A tryptophan projected from a helix at the heart of the modelled binding site, flanked by leucines and a tyrosine, with an arginine and a glutamate nearby. The target was a four helix bundle protein from a Deltaproteobacteria bacterium, and the binder was a nanobody. Every structure, and every verdict on whether binding rose, fell or held steady, came from computation rather than measurement.

Target sequence: MLRVYWVSLEVVAELRPVIARIERHDRDLARQTKKASTSVPLNIAEGSFAHGGHRRERYQTACSSMRETMACCHAAEAAGYEPRVAEGTYAKMREVIGTLVNNLKR

Starting nanobody: QVQLQESGGGLVQAGGSLRLSCAVSGSISSIKLMGWYRQAPGKQREFVASIFGSYLILYRDSVKGRFTISRDNAKNTVYLQMNSLKPEDTAVYYCNAMPREPSTSPQLAPYWGQGTQVTVSS

Numbering ran sequentially along each chain, without an antibody scheme. At the start, binder K32, L33, F52, M98, E101 and P102 surrounded that tryptophan, target W6, while framework residues covered target L42, A45 and F49. Each variant was made from, and compared with, the best design so far, called the incumbent. All mutations were in the binder.

## Variant 1

L33P+Y59L+L108Y reduced predicted binding. In CDR1, L33 had rested against target Y5, W6 and L9, and proline no longer reached Y5, which binder M98 picked up. Position 59 lost a faint contact with target L42, while Y108 settled against target L2. Binder E101 also lost its salt bridge to target R3. Proline's short reach and backbone restraint may have outweighed the new packing.

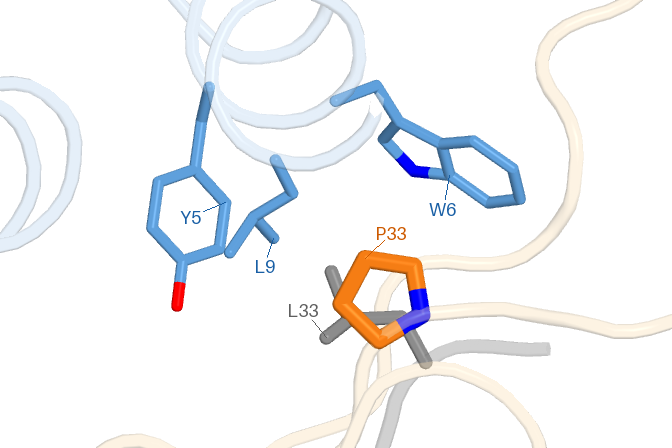
L33P beside target Y5, W6 and L9, with the old side chain gray, the new one orange and target residues blue. In every panel, a dashed line is a polar contact in that particular model; a bond that most other predictions lack is treated as absent in the text.

## Variant 2

With F52Y+M98L, predicted binding was greatly reduced. F52 in CDR2 had lain against target W6, L9 and E10, and M98 in CDR3 against target L2 and W6. No reliable complex emerged, so the new contacts were unknown. An added hydroxyl, or a branched side chain replacing flexible methionine, could have disturbed the fit around the tryptophan.

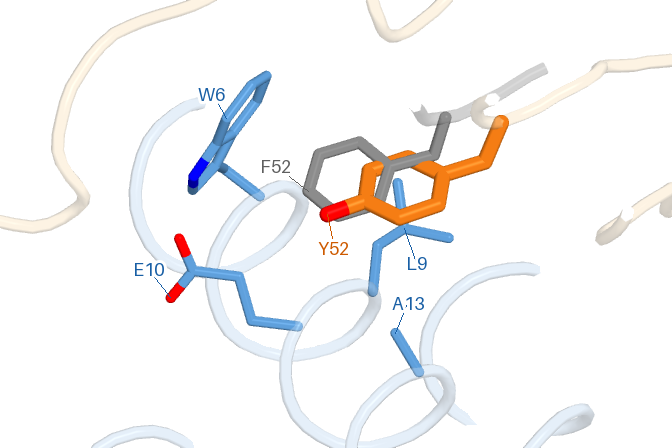
F52Y with target W6, L9, E10 and A13.

## Variant 3

P106R+L108I improved predicted binding, and both mutations were carried forward. Neither proline nor arginine at CDR3 position 106 made a lasting contact, and isoleucine at 108 only grazed target L2, as leucine had. The contacts did not explain the gain, although removing a proline might have let the loop relax.

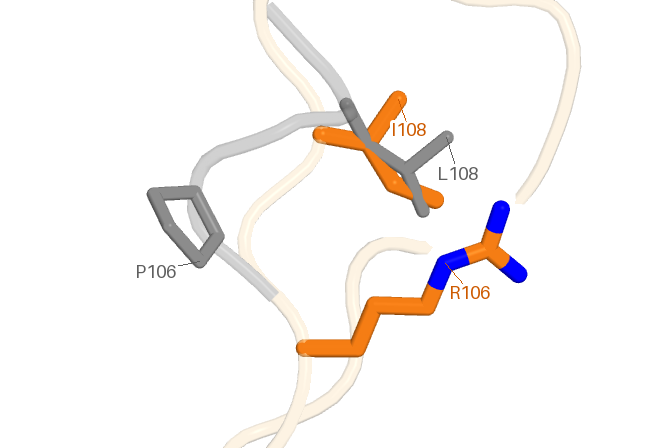
L108I and P106R, with no target residue near enough to be drawn.

## Variant 4

S50G+F52Y+Y55V sharply reduced predicted binding. In the incumbent's CDR2, S50 hydrogen-bonded to target Y5, F52 covered target W6, L9 and E10, and Y55 leaned on target A13. The variant could not be placed with confidence. Glycine lacked serine's hydroxyl and valine offered less surface than tyrosine, so there were plausible costs besides F52Y.

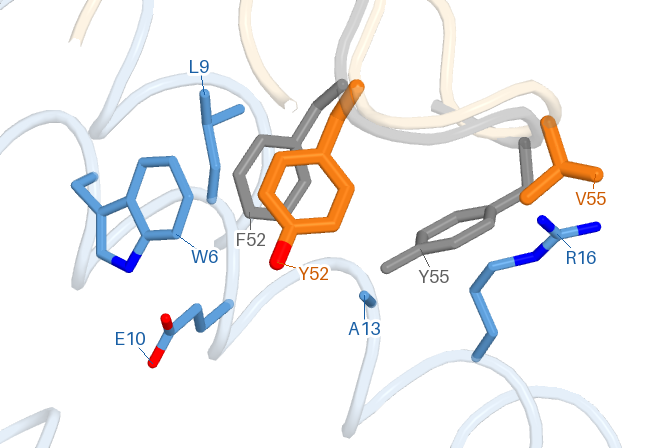
F52Y and Y55V near target W6, L9, E10, A13 and R16.

## Variant 5

For L33E+L58F+A109F, predicted binding was much reduced, and the binding geometry was uncertain. Binder L33 and L58 had both contacted target L9, with L58 also reaching target P41 and L42, while A109 had just brushed target L2. Burying a carboxylate at 33 would probably have been costly, and either new phenylalanine might have crowded its neighbours.

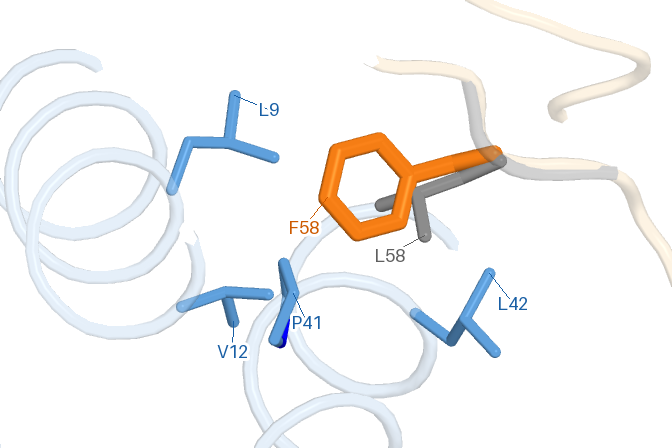
L58F laid onto the earlier design's pose, with target L9, V12, P41 and L42.

## Variant 6

L33N+E101D+P102F brought a large reduction in predicted binding. Asparagine at 33 kept target W6 but let go of Y5 and L9. In CDR3, E101 had formed a salt bridge with target R3, and P102 had nestled against target L2, R3 and W6, with a backbone hydrogen bond to R3. Neither replacement held a steady contact, and binder T104 also left target R3. Both loops apparently lost part of their grip.

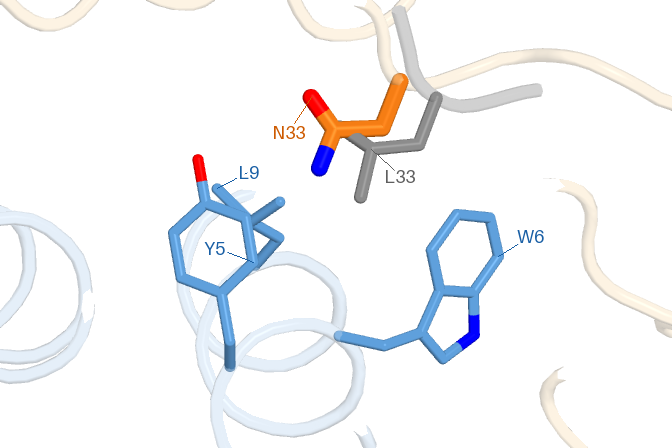
L33N next to target Y5, W6 and L9.

## Variant 7

After L33Q+E101L, predicted binding was strongly reduced. A polar amide replaced the leucine that had faced target Y5, W6 and L9, and leucine at 101 could not reproduce glutamate's pairing with target R3. Either change might have been responsible, and there was no dependable structure to distinguish them.

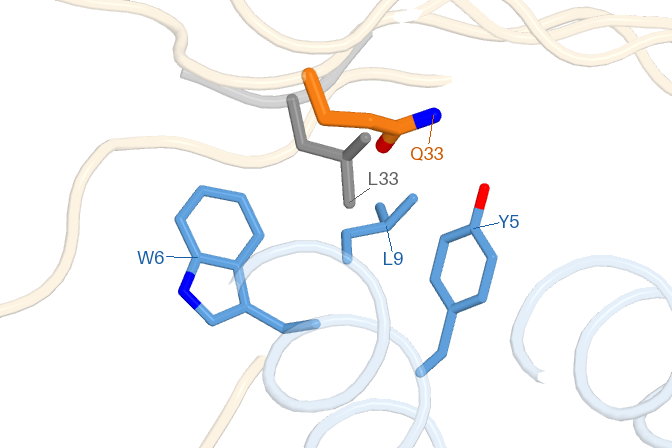
L33Q with target Y5, W6 and L9.

## Variant 8

E101Q+S103P+T104S reduced predicted binding. Glutamine at 101 removed a negative charge from beside target E10, but it also gave up the salt bridge to target R3 and only skimmed target W6. Position 103 stayed at the fringe of target R3, while serine at 104 kept little of threonine's packing there. Any relief from repulsion seemed too small to pay for the looser fit.

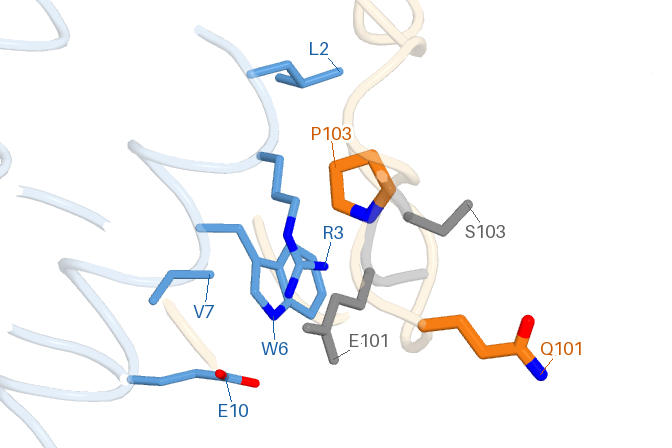
E101Q and S103P near target L2, R3, W6 and E10.

## Variant 9

L33R+F52W+Y55R left predicted binding greatly reduced, with no trustworthy pose. L33 and F52 had shared target W6 and L9, and Y55 had contacted target A13. The arginines put charge where the binder had met largely nonpolar surface, and tryptophan may have been too bulky for the space phenylalanine had filled.

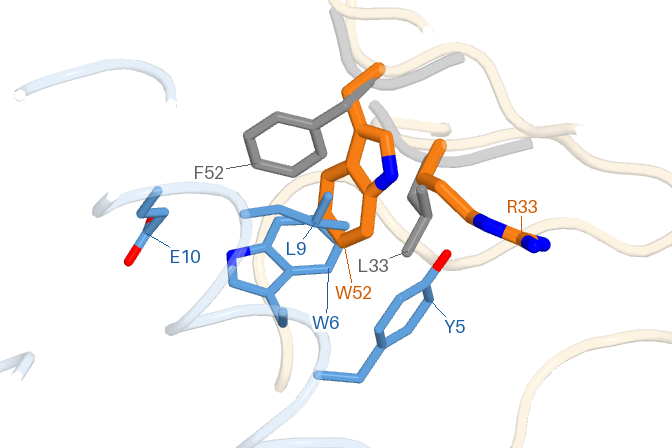
F52W and L33R overlaid on the earlier design's pose, beside target Y5, W6, L9 and E10.

## Variant 10

With F52K+S103D+T104N, predicted binding was severely reduced. On paper the charges looked complementary, since F52 had lain by target E10 and both S103 and T104 by target R3. However, no convincing complex formed in the model. A possible salt bridge was probably a poor exchange for phenylalanine's broad contact with target W6 and L9.

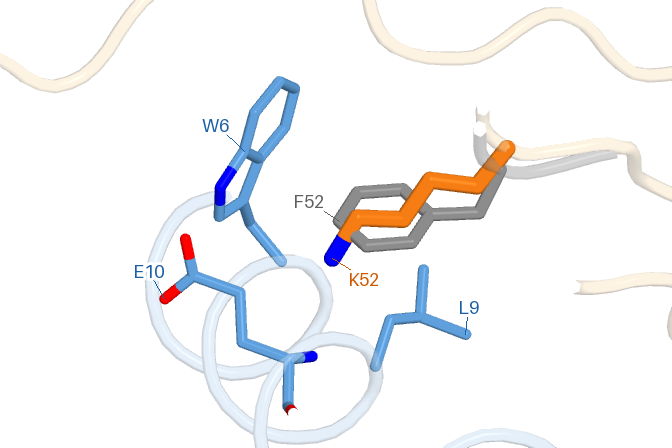
F52K placed on the earlier design's pose, with target W6, L9 and E10.

## Variant 11

F52G+E101R+T104Y reduced predicted binding by a wide margin. Glycine at 52 abandoned target W6, L9 and E10. R101 stayed on target W6 and paired with E10, but sat near the target's positive R3 and K92. Y104 kept target R3, packed against E95 and hydrogen-bonded to E95 and T99. Elsewhere, binder S50 lost its hydrogen bond to target Y5, and binder L56 left target V12. The new polar contacts apparently could not offset the losses along CDR2.

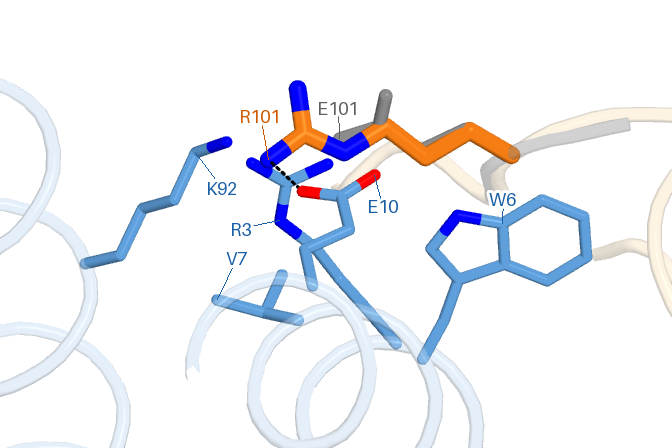
E101R among target R3, W6, E10 and K92.

## Variant 12

For F52Y+E101L+P102W, predicted binding was heavily reduced, and the pose was unresolved. Besides adding a hydroxyl near target W6, the variant removed the acid that had paired with target R3 and put a large indole where proline had fitted against target L2, R3 and W6. Every variant containing F52Y had fared badly, which cast suspicion on it without isolating it.

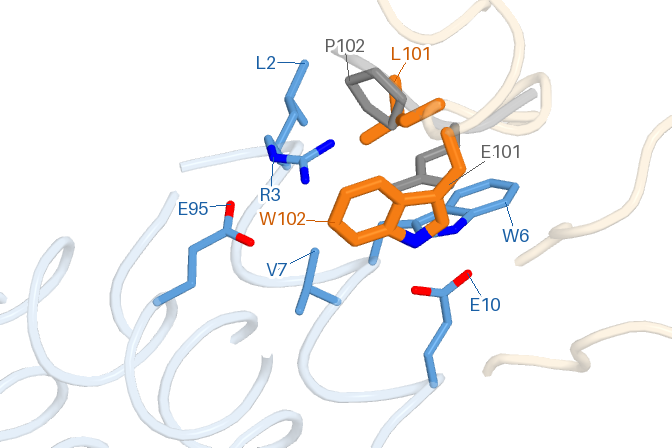
P102W and E101L laid onto the earlier design's pose, near target L2, R3, W6, E10 and E95.

## Variant 13

L33F+F52L greatly reduced predicted binding. The mutations simply swapped the side chains that had shared target W6 and L9, preserving overall hydrophobicity, yet the nanobody could no longer be positioned reliably. This suggested that shape mattered at these positions as well as nonpolar character.

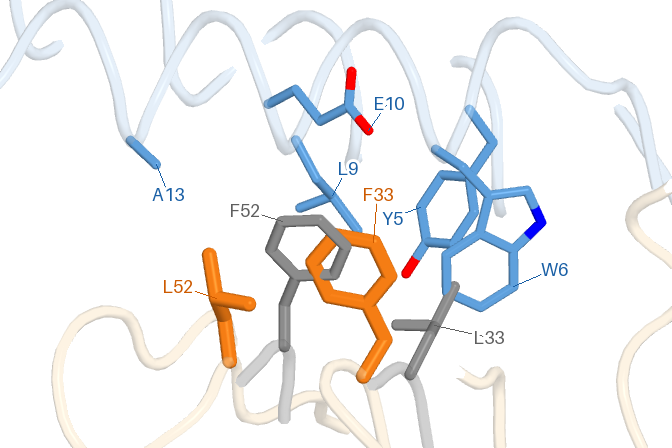
L33F and L52's parent mutation F52L beside target Y5, W6, L9, E10 and A13.

## Variant 14

L33R+S103Q+T104W produced a steep reduction in predicted binding and no credible pose. A long, charged arginine was probably a poor substitute for leucine against target Y5, W6 and L9. The larger side chains at 103 and 104, where serine and threonine had bordered target R3, could also have contributed.

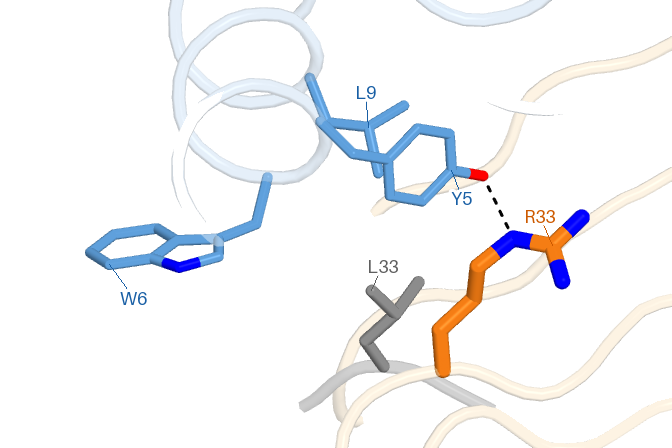
L33R with target Y5, W6 and L9.

## Variant 15

With L33V+P110L, predicted binding was reduced. Valine, like proline earlier, retained target W6 and L9 but fell short of Y5. Leucine at 110 maintained the contact with target L2, while binder T104 slipped off target R3. A smaller nonpolar residue at 33 seemed less disruptive than a polar or bulky one, though the accompanying mutations differed.

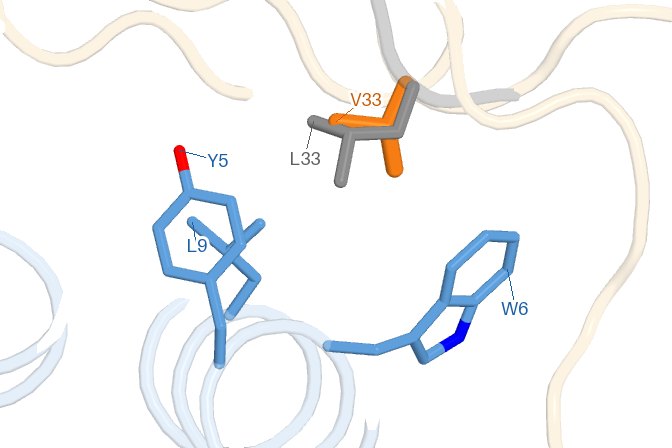
L33V facing target Y5, W6 and L9.

## Variant 16

L56V+P99R+P110E improved predicted binding, making this variant the incumbent. Position 56 shifted along the helix, from target L9 and V12 to V12 and A13. R99 lightly touched target W6 where proline had made no steady contact, and E110 still lay against target L2. Binder M98 gained target Y5, and binder R106 packed against target R3 despite their like charges.

Meanwhile, the salt bridges from binder R60 to target E46 and from binder E101 to target R3 disappeared, as did binder Q44's contact with target A50. The gain may have reflected broader repacking, and no single mutation could be credited.

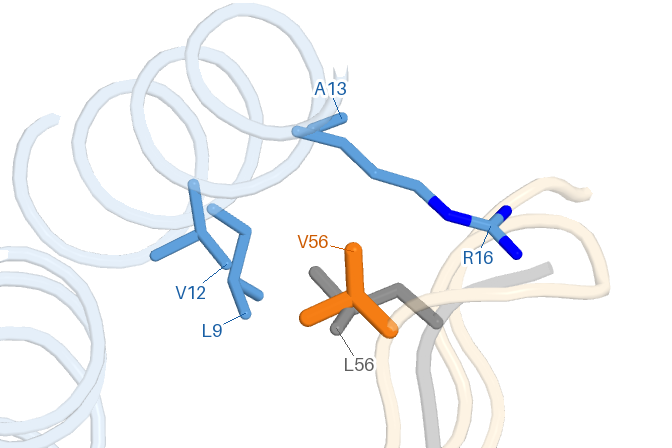
L56V alongside target L9, V12, A13 and R16.

## Variant 17

I28F+R100K left predicted binding essentially unchanged, so the incumbent stayed. Position 28 had no stable target contact with either side chain. Lysine at 100 preserved arginine's packing against target W6 and its salt bridge to target E10, and no longer sat close to the target's positive R3. That apparent relief brought no clear benefit in this pairing.

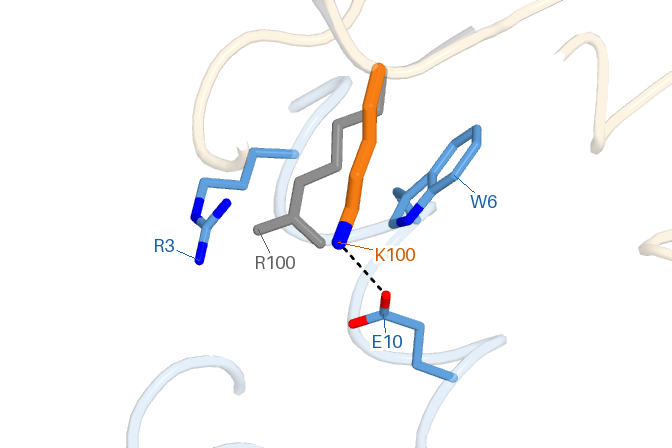
R100K with target R3, W6 and E10.

## Variant 18

With G53L+R100K+T104N, predicted binding was improved, and all three mutations were kept. Leucine at 53 made a glancing contact with target A13 that glycine had lacked. K100 again held target W6 and E10 while avoiding R3, and position 104 had no persistent contact before or after. Binder Q44 gained target H51. Since the previous variant had carried R100K without a gain, G53L, T104N or the combination may have mattered, but these modest contact changes did not settle which.

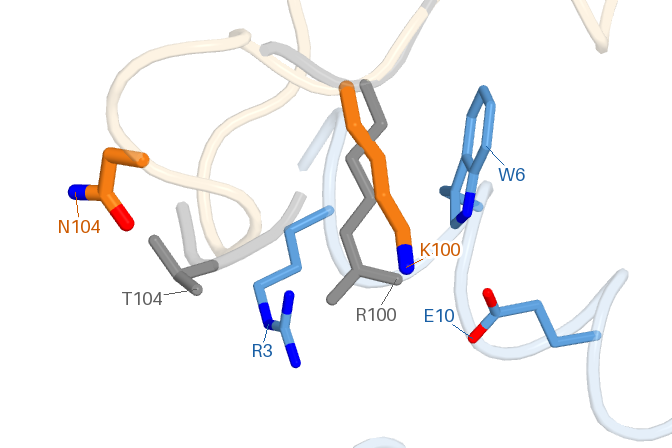
R100K and T104N near target R3, W6 and E10.

## The resulting design

Variant 18 was the best overall, with predicted binding greatly improved over the start and a confidently modelled interface. It carried G53L+L56V+P99R+R100K+T104N+P106R+L108I+P110E.

Final nanobody: QVQLQESGGGLVQAGGSLRLSCAVSGSISSIKLMGWYRQAPGKQREFVASIFLSYVILYRDSVKGRFTISRDNAKNTVYLQMNSLKPEDTAVYYCNAMRKEPSNSRQIAEYWGQGTQVTVSS

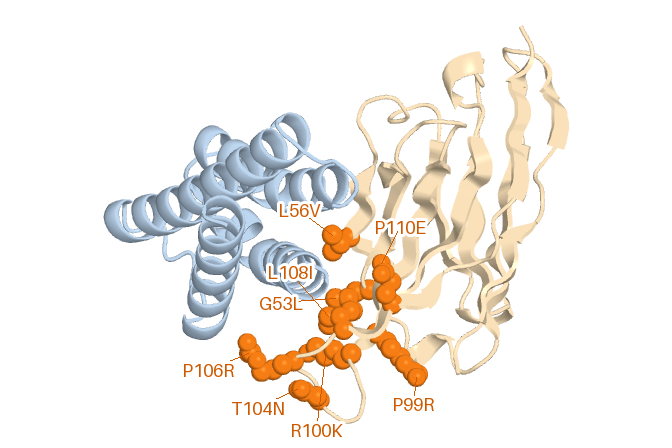
The whole final complex, with the target pale blue, the binder pale orange and side chains that differ from the start as orange spheres.

## What the predictions favored

The predictions favored a closely fitted nonpolar core around target Y5, W6 and L9, built from binder L33, F52 and M98, with K32 against the tryptophan and S50 hydrogen-bonding to the tyrosine. Every variant that altered 33 or 52 reduced predicted binding, although neither was ever mutated alone. Binder Y55, V56 and L58 extended the packing over target V12, A13, R16 and P41. In the framework, F47 covered target L42 and A45, and binder Y37, R45 and W112 gathered around target F49.

The gains came from combinations of mutations around that core, in CDR2 and CDR3. In the final model, binder K100 and R106 supplied positive partners for target E10 and E95, binder I108 lay against target L2, R3 and W6, and binder E110 met target L2. Binder E101 and P102 were no longer among the main contacts, suggesting that CDR3 could cover this edge in more than one way.

The favored pattern was therefore leucine at 33, phenylalanine at 52, an aromatic framework patch and basic side chains within reach of the target's glutamates. The changes to avoid were polar, charged or differently shaped residues at 33 and 52, and extra polar contacts bought at the expense of core packing.